Client: An arginine juts from a helix at my binding site on bacterial gluconokinase, close to a patch of methionines and leucines. I have a minibinder aimed at it.

The target is: MGVAGSGKSAVGEALAARLGAVYVEGDRLHPPANIAKMSSGVPLTDADRWPWLATVGATLAGVTGTVIVGCSALKRSYRDRIRAEAEGPVTFVHLRGSRELIATRMSARAGHFMPLSLLDSQFAALEPPAPAENAITVDIDRPLSEIVALIAHHFAERAA

The starting design is: QKEIERFFNDILELLFAAVYDIQQGKLSKEEAIEILYFFYKFLRDYGEEMKEFAEIMKNFMRKVMDKELKDYDTEEAREIRKFLNQ

The two are predicted to dock like this:
């Protein structure tokens, strides 16, 4: 989980490769009604998100072995919905970065200055996972390989 | 290619959130145009590489330019409208 530009997909795919796990892009789990709404230029509401978040949770529950799903999951209520549908333990990995770091990385990739205000709604919506949510937080001000290694080490310790 | 797709997905997520805030009246019209101008420049430079994503982004921008920003007239706003109407 994390705000836009935190590296959710890149970290998730690399972690899955390292753990021999399946990676699922959460944005691909939207029902057709949500896809149609977004394609027509209409933002989703929370009512639109609930069936999608339920599918995220069901995907985590439906596979023997480890599944990694890339999902922003910025609000605790979204994470609660995912946990309820998974019917088992879910670990949230919070990719944490400052507005300035993320804006700098996105500006470099775009070749254009990205206004910091563009990230305001992402950070305003972000409810960092509480200790009780079975979550780990990883700072993204480091190379991708280090981020992946830290996450993989966490899961290796729990398996031991 | 996969790196480009990840980048467009991040940009699209930011655009979704920005359009929602504009529709809710959370931004001044000046702030809204500054943000939309970034997306315009991005689409001008990269939109041909990912045409399907570009059309989705244009649809979001058109809705707010035609409604919440309908009467806001700056050089930047005119440039955005010209691009979206081609």
């Amino acid at each position: 989980m994390g705000v836009a530009g935190s590296g959710k997909s890149a970290v998730g795919e690399a972690l899955a490769a390292r753990l021999g796990a399946v990676y699922v892009e959460g944005d691909r789990l939207h029902p057709p009604a949500n896809i149609a709404k977004m394609s027509s230029g209409v933002p989703l509401t929370d009512a639109d998100r609930w069936p999608w978040l339920a599918t995220v949770g069901a995907t985590l529950a439906g596979v023997t072995g480890t599944v990694i799903v890339g999902c922003s999951a910025l609000k605790r209520s979204y994470r609660d919905r995912i946990r309820a549908e998974a019917e088992g333990p879910v670990t949230f990995v919070h990719l944490r970065g400052s507005r300035e770091l993320i804006a700098t990385r996105m500006s470099a990739r775009a070749g254009h200055f990205m206004p910091l205000s563009l990230l305001d709604s992402q950070f305003a919506a972000l409810e960092p996972p509480a200790p009780a949510e079975n979550a780990i937080t990883v700072d993204i001000d480091r190379p991708l390989s280090e981020i992946v290694a830290l996450i993989a080490h966490h899961f290796a310790e729990r398996a031991a | 290619q996969k790196e480009i797709e990840r980048f467009f997905n991040d940009i699209l997520e930011l655009l979704f959130a920005a359009v929602y805030d504009i529709q809710q009246g959370k931004l001044s019209k000046e702030e809204a145009i500054e943000i939309l101008y970034f997306f315009y420049k991005f689409l001008r430079d990269y939109g041909e590489e990912m045409k399907e994503f570009a059309e989705i982004m244009k649809n979001f921008m058109r809705k707010v330019m035609d409604k919440e920003l309908k009467d806001y007239d700056t050089e930047e706003a005119r440039e955005i409208r010209k691009f979206l109407n081609q």

Consultant: That is the target's Arg109, which forms a salt bridge with binder Asp10. The binder's first helix runs through the site, its second covers the target from Ala110 to Leu118, and its third rests near target Met38 to Pro43. Every structure, gain, loss and neutral result here is a computational estimate, not a measurement. Each variant is compared with the template, meaning the best design so far.

Client: I'm deciding whether to order phenylalanine 7 to leucine. Does it bind better or worse?

Consultant: Better; predicted binding improves. In the first helix, Phe7 lies against target Met106, Arg109 and Ala110, whereas leucine touches only Arg109. Binder Leu14 also loses target Leu119. In exchange, binder Glu3 pairs with Arg109, binder Phe42 reaches Ala110, and binder Lys41 gains a backbone hydrogen bond with target His112. The smaller side chain may let its neighbours settle against the target. Leu7 enters the template.

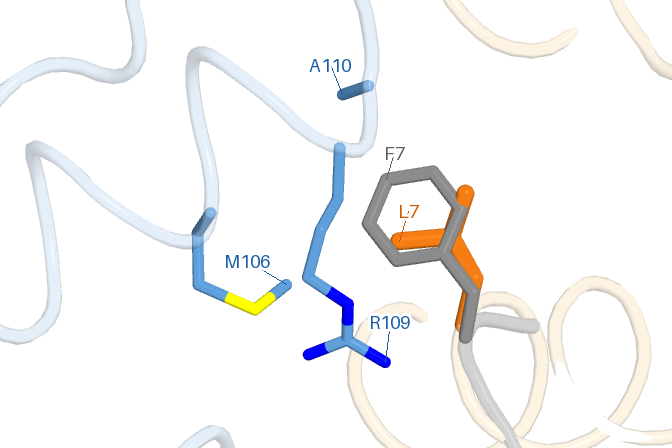
Phenylalanine 7 to leucine, with the old side chain gray, the new one orange, and target Met106, Arg109 and Ala110 blue. The close-ups each come from a single predicted structure, whose polar contacts are dashed; the description keeps to bonds found in a majority of the models.

Client: Does phenylalanine 16 to methionine do anything to binding at all?

Consultant: Yes, it strengthens it in the prediction. Both side chains reach from the first helix to target Met38, so the contacts alone don't explain the gain. Flexible methionine may fit that neighbour more easily than a rigid ring. Met16 is carried forward.

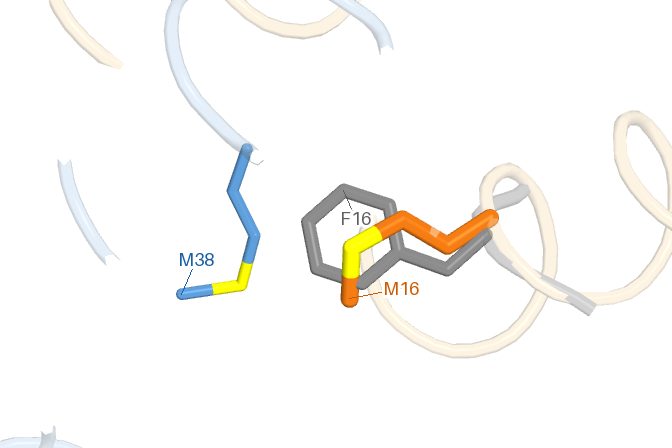
Phenylalanine 16 to methionine, beside target Met38.

Client: Would isoleucine 11 to valine with tyrosine 46 to phenylalanine make a better or a worse binder?

Consultant: Neither; predicted binding stays comparable. Valine, one carbon shorter, nearly loses the first-helix contact that isoleucine makes with target Met106. In the second helix, either ring at 46 rests on target Ala110. A salt bridge also appears between binder Glu5 and target Arg28, but neither replacement is kept.

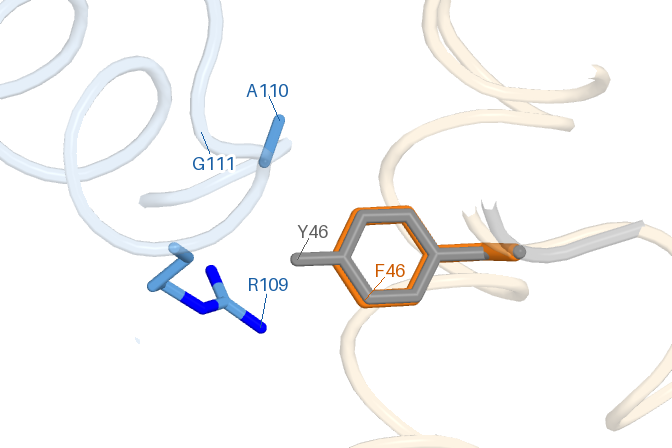
Tyrosine 46 to phenylalanine, near target Arg109, Ala110 and Gly111.

Client: If I order leucine 7 to tyrosine with asparagine 59 to leucine, should I expect better or worse?

Consultant: Far worse; predicted binding drops sharply. Where leucine touches only target Arg109, tyrosine also meets Met106 and Ala110 and hydrogen bonds to their backbones, but binder Asp10 loses its salt bridge to Arg109. In the third helix, position 59 trades a hydrogen bond to the target's Ser39 backbone for contact with Ser40, and binder Ile56 leaves Ser39. A bulky ring at 7 may disturb its surroundings, though either replacement could be responsible. The template stands.

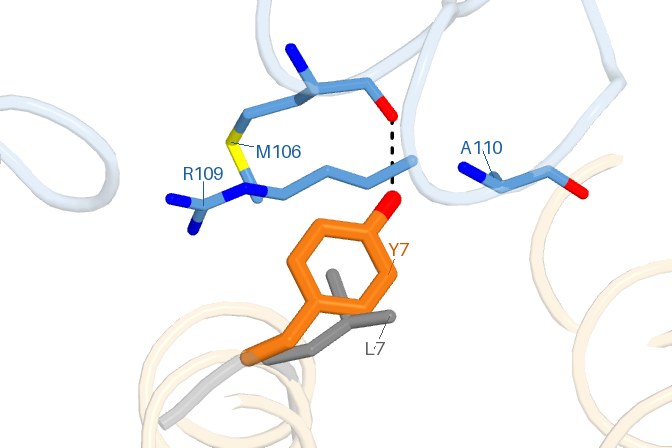
Leucine 7 to tyrosine, among target Met106, Arg109 and Ala110.

Client: Does tyrosine 46 to phenylalanine do anything by itself?

Consultant: Not really, it's predicted to be neutral. Both rings lean on target Ala110, so the hydroxyl seems dispensable. This also suggests that valine at 11 has little effect in the earlier pair. The template keeps Tyr46.

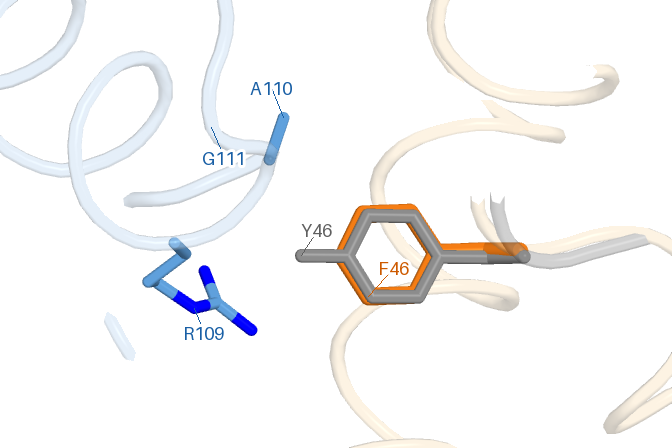
Tyrosine 46 to phenylalanine, alongside target Arg109, Ala110 and Gly111.

Client: How would you assess asparagine 9 to arginine, a better or a worse binder?

Consultant: A better binder, by prediction. Asparagine at this first-helix position has no lasting contact with the target. The longer, positive arginine reaches an acidic patch, lying against target Glu25 and forming a salt bridge with Asp27, which plausibly outweighs repulsion from nearby target Arg28. Binder Glu5 also pairs with Arg28 and binder Leu14 meets target Met114, while binder Ile56 slips off target Ser39. Arg9 joins the template.

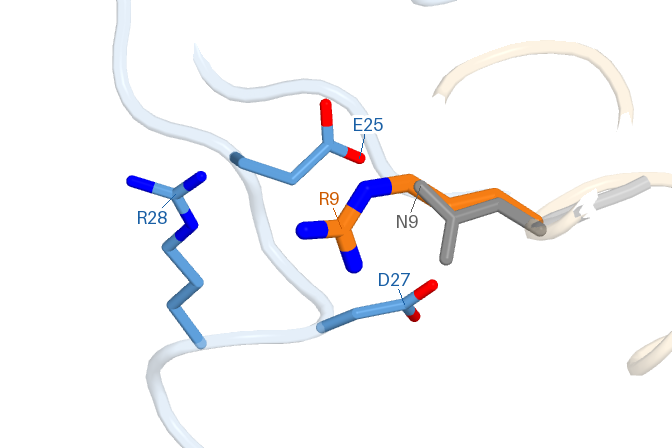
Asparagine 9 to arginine, with target Glu25, Asp27 and Arg28.

Client: I'm considering arginine 6 to histidine with isoleucine 56 to lysine. Better or worse?

Consultant: Neither, it's computed to be about the same. In the first helix, histidine keeps arginine's contacts with target Ser9 and Ala10, and turns the salt bridge to target Glu13 into a hydrogen bond. Binder Glu3 loses its pairing with target Arg109. In the third helix, either residue at 56 only grazes target Met38 and Ser39, so little seems at stake there. Neither is adopted.

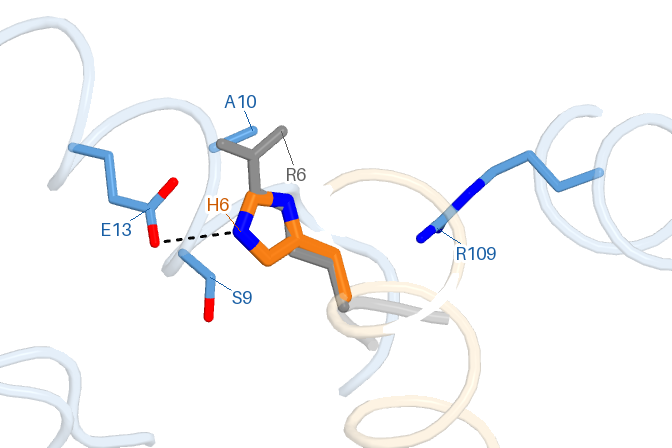
Arginine 6 to histidine, with target Ser9, Ala10, Glu13 and Arg109.

Client: Does lysine 41 to asparagine with lysine 63 to valine change binding at all?

Consultant: Not really; the modelled effect is neutral. Asn41, in the second helix, stays against target His112 and makes a backbone hydrogen bond with it. Val63, in the third, touches target Gly41 as lysine does. Neither lysine has a salt bridge to the target, which may be why their charges can go. The template is unchanged.

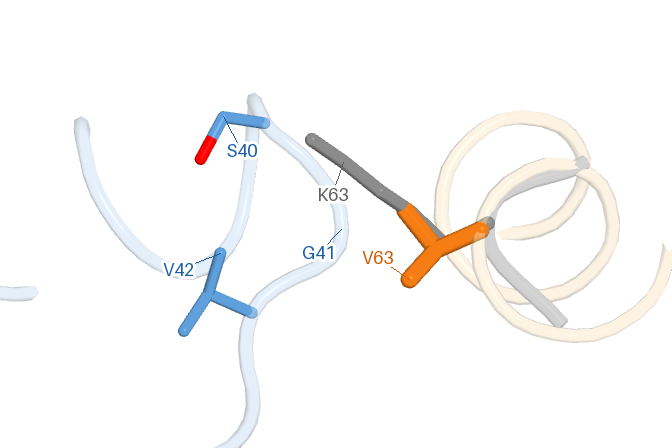
Lysine 63 to valine, near target Ser40, Gly41 and Val42.

Client: Does arginine 6 to tyrosine turn this into a better or a worse binder?

Consultant: Neither; expected affinity stays comparable. Like histidine, tyrosine covers target Ser9 and Ala10 and hydrogen bonds to target Glu13 in place of the salt bridge. Binder Glu3 again parts from target Arg109. A sizeable hydrogen-bonding side chain seems sufficient here, and Arg6 stays.

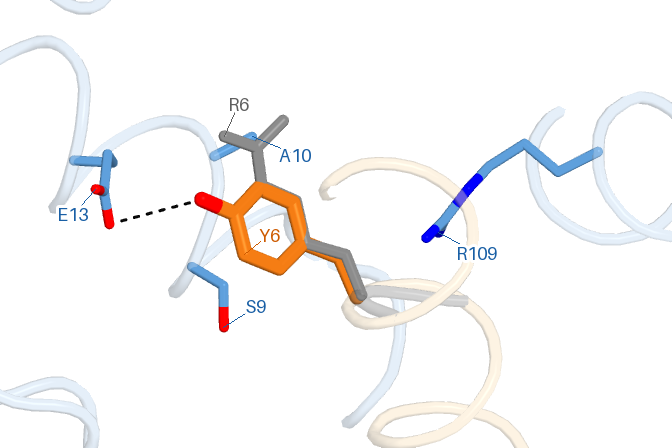
Arginine 6 to tyrosine, with target Ser9, Ala10, Glu13 and Arg109.

Client: Suppose I order phenylalanine 60 to asparagine. Does that variant bind better or worse?

Consultant: Neither, it's predicted to be about the same. This third-helix ring spreads over target Met38, Gly41, Val42 and Pro43. Asparagine keeps Gly41 and hydrogen bonds to the Met38 backbone, while binder Ile56 regains target Ser39. Those additions may offset the lost nonpolar surface. Phe60 remains.

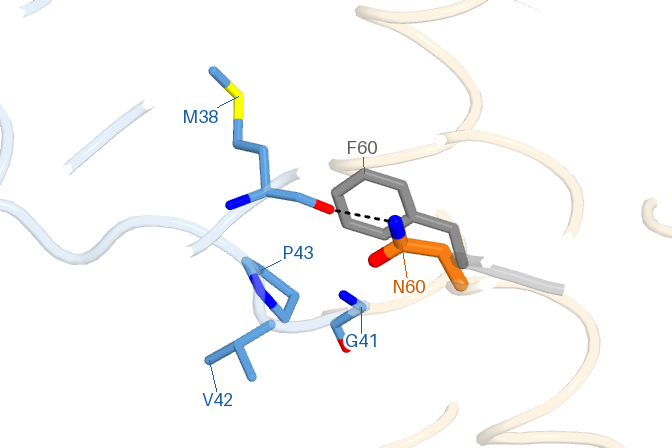
Phenylalanine 60 to asparagine, facing target Met38, Gly41, Val42 and Pro43.

Client: Does lysine 63 to glutamine have any effect?

Consultant: Not really, it's neutral in the prediction. Glutamine still touches target Gly41 and adds a hydrogen bond to the Ser40 backbone, while binder Leu14 loses target Met114. A hydrogen bond often gains little when it merely replaces one to water. The template keeps Lys63.

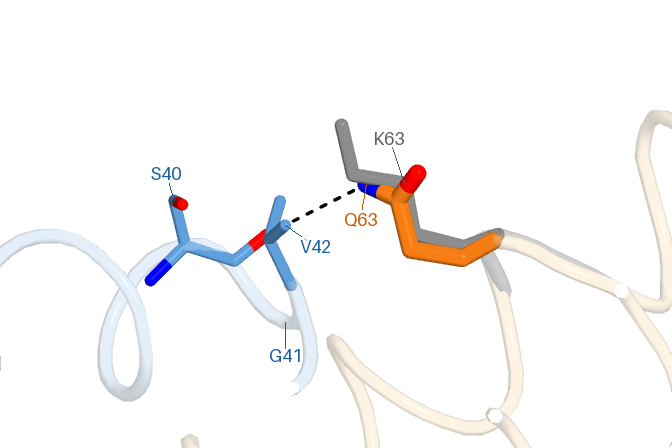
Lysine 63 to glutamine, beside target Ser40, Gly41 and Val42.

Client: Is the binder better or worse with asparagine 59 to glutamine?

Consultant: Neither; computed binding is comparable. The longer amide gives up the hydrogen bond to the target's Ser39 backbone and only brushes Ser39, Ser40 and Gly41. That bond therefore looks expendable. This casts suspicion on Tyr7 in the earlier sharp drop, although leucine at 59 could carry its own cost. Asn59 stays.

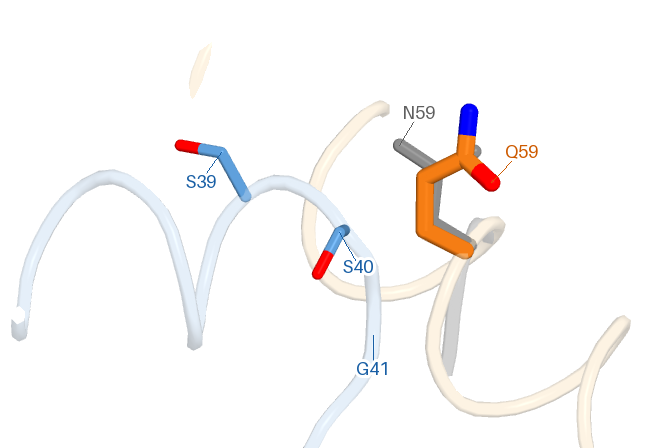
Asparagine 59 to glutamine, near target Ser39, Ser40 and Gly41.

Client: What if I order arginine 6 to histidine alone, better or worse?

Consultant: Neither, predicted binding is about the same. Histidine again holds target Ser9 and Ala10 and hydrogen bonds to target Glu13, and binder Glu3 again loses target Arg109. So Lys56 is probably not masking an effect in the paired variant. The template retains arginine.

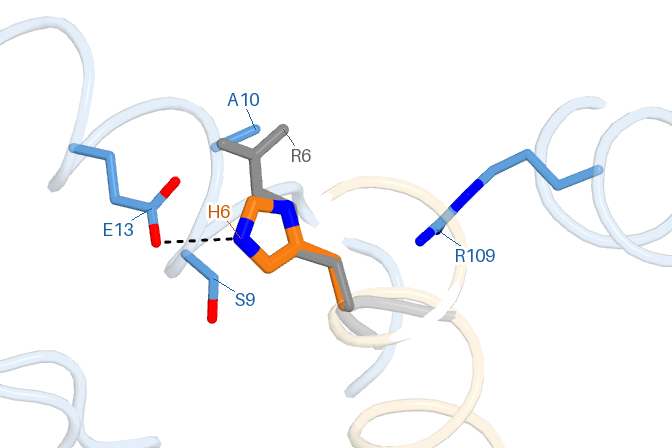
Arginine 6 to histidine, shown with target Ser9, Ala10, Glu13 and Arg109.

Client: Does leucine 7 to glutamate do anything to binding?

Consultant: Yes, it is predicted to weaken it. Glutamate keeps the contact with target Arg109, adds a salt bridge to it, and hydrogen bonds to the Ala110 backbone. However, binder Glu3 loses its own bridge to Arg109, and binder Asp10 comes off target Met106, though binder Leu14 gains Met106 and Leu119. My inference is that Arg109 already has enough acidic partners, so a third competes with them while paying to shed water. Leu7 stays.

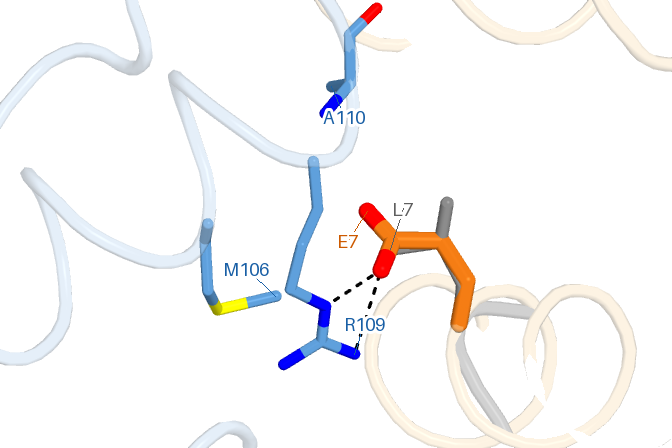
Leucine 7 to glutamate, among target Met106, Arg109 and Ala110.

Client: Do glutamine 1 to serine and isoleucine 11 to leucine together make a better or a worse binder?

Consultant: A better binder, according to the prediction. Neither residue at position 1, on the binder's tip, keeps contact with the target. Leu11 sits against target Met106, as isoleucine does. Nearby, binder Glu13 gains a hydrogen bond to target Ser72 and binder Leu14 reaches target Leu119, while binder Tyr46 leaves target Ala110. Leucine's different branching may seat the first helix better, but no variant separates the two replacements. Both enter the template.

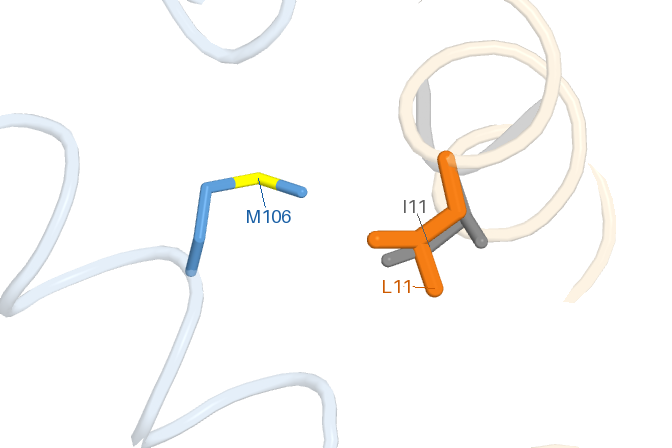
Isoleucine 11 to leucine, beside target Met106.

Client: I'm weighing an order for phenylalanine 60 to methionine. Better or worse?

Consultant: Neither, it's modelled as about the same. Methionine holds target Met38 and Gly41 but lets go of Val42 and Pro43, while binder Ile56 picks up Met38. As with asparagine, the ring's wider reach appears unnecessary. The template keeps Phe60.

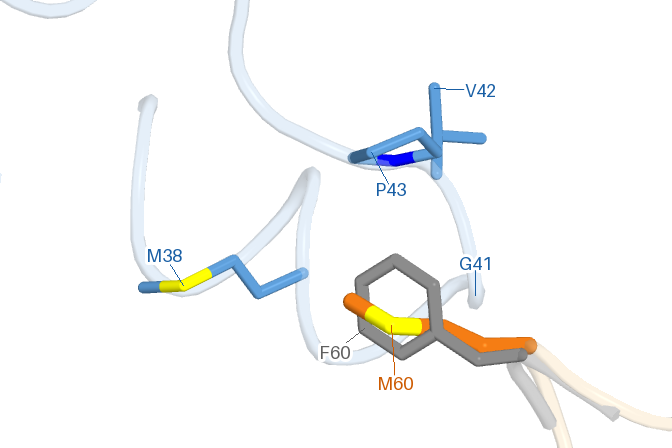
Phenylalanine 60 to methionine, facing target Met38, Gly41, Val42 and Pro43.

Client: Which design comes out best overall?

Consultant: The one carrying Ser1, Leu7, Arg9, Leu11 and Met16. It is predicted to bind far better than the start, and its interface is modelled with confidence.

Its sequence is: SKEIERLFRDLLELLMAAVYDIQQGKLSKEEAIEILYFFYKFLRDYGEEMKEFAEIMKNFMRKVMDKELKDYDTEEAREIRKFLNQ

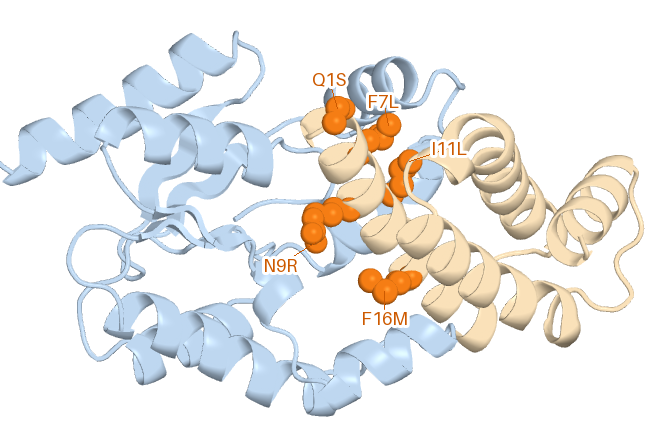
The whole final complex, with the target pale blue, the binder pale orange, and side chains that differ from the start as orange spheres.

Client: So what does this target want from a binder?

Consultant: The predictions favor a nonpolar core bordered by matched charges. Binder Leu14 and Phe38 make broad contacts around target Met114 and Leu118, and binder Asp10 holds target Gly5 and Arg109, though no variant tests those three positions. Along the first helix, the favored choices are leucine at 7 against target Arg109, arginine at 9 reaching target Asp27, and methionine at 16 against target Met38. Leucine at 11, on target Met106, is favored in company with serine at 1.

Binder positions 6, 41, 46, 56, 60 and 63 tolerate the replacements tried, as 59 tolerates glutamine, without predicted gain. Position 7 needs the most care: the predictions argue against phenylalanine, glutamate and probably tyrosine there, even though each makes more direct contacts with the target than leucine does.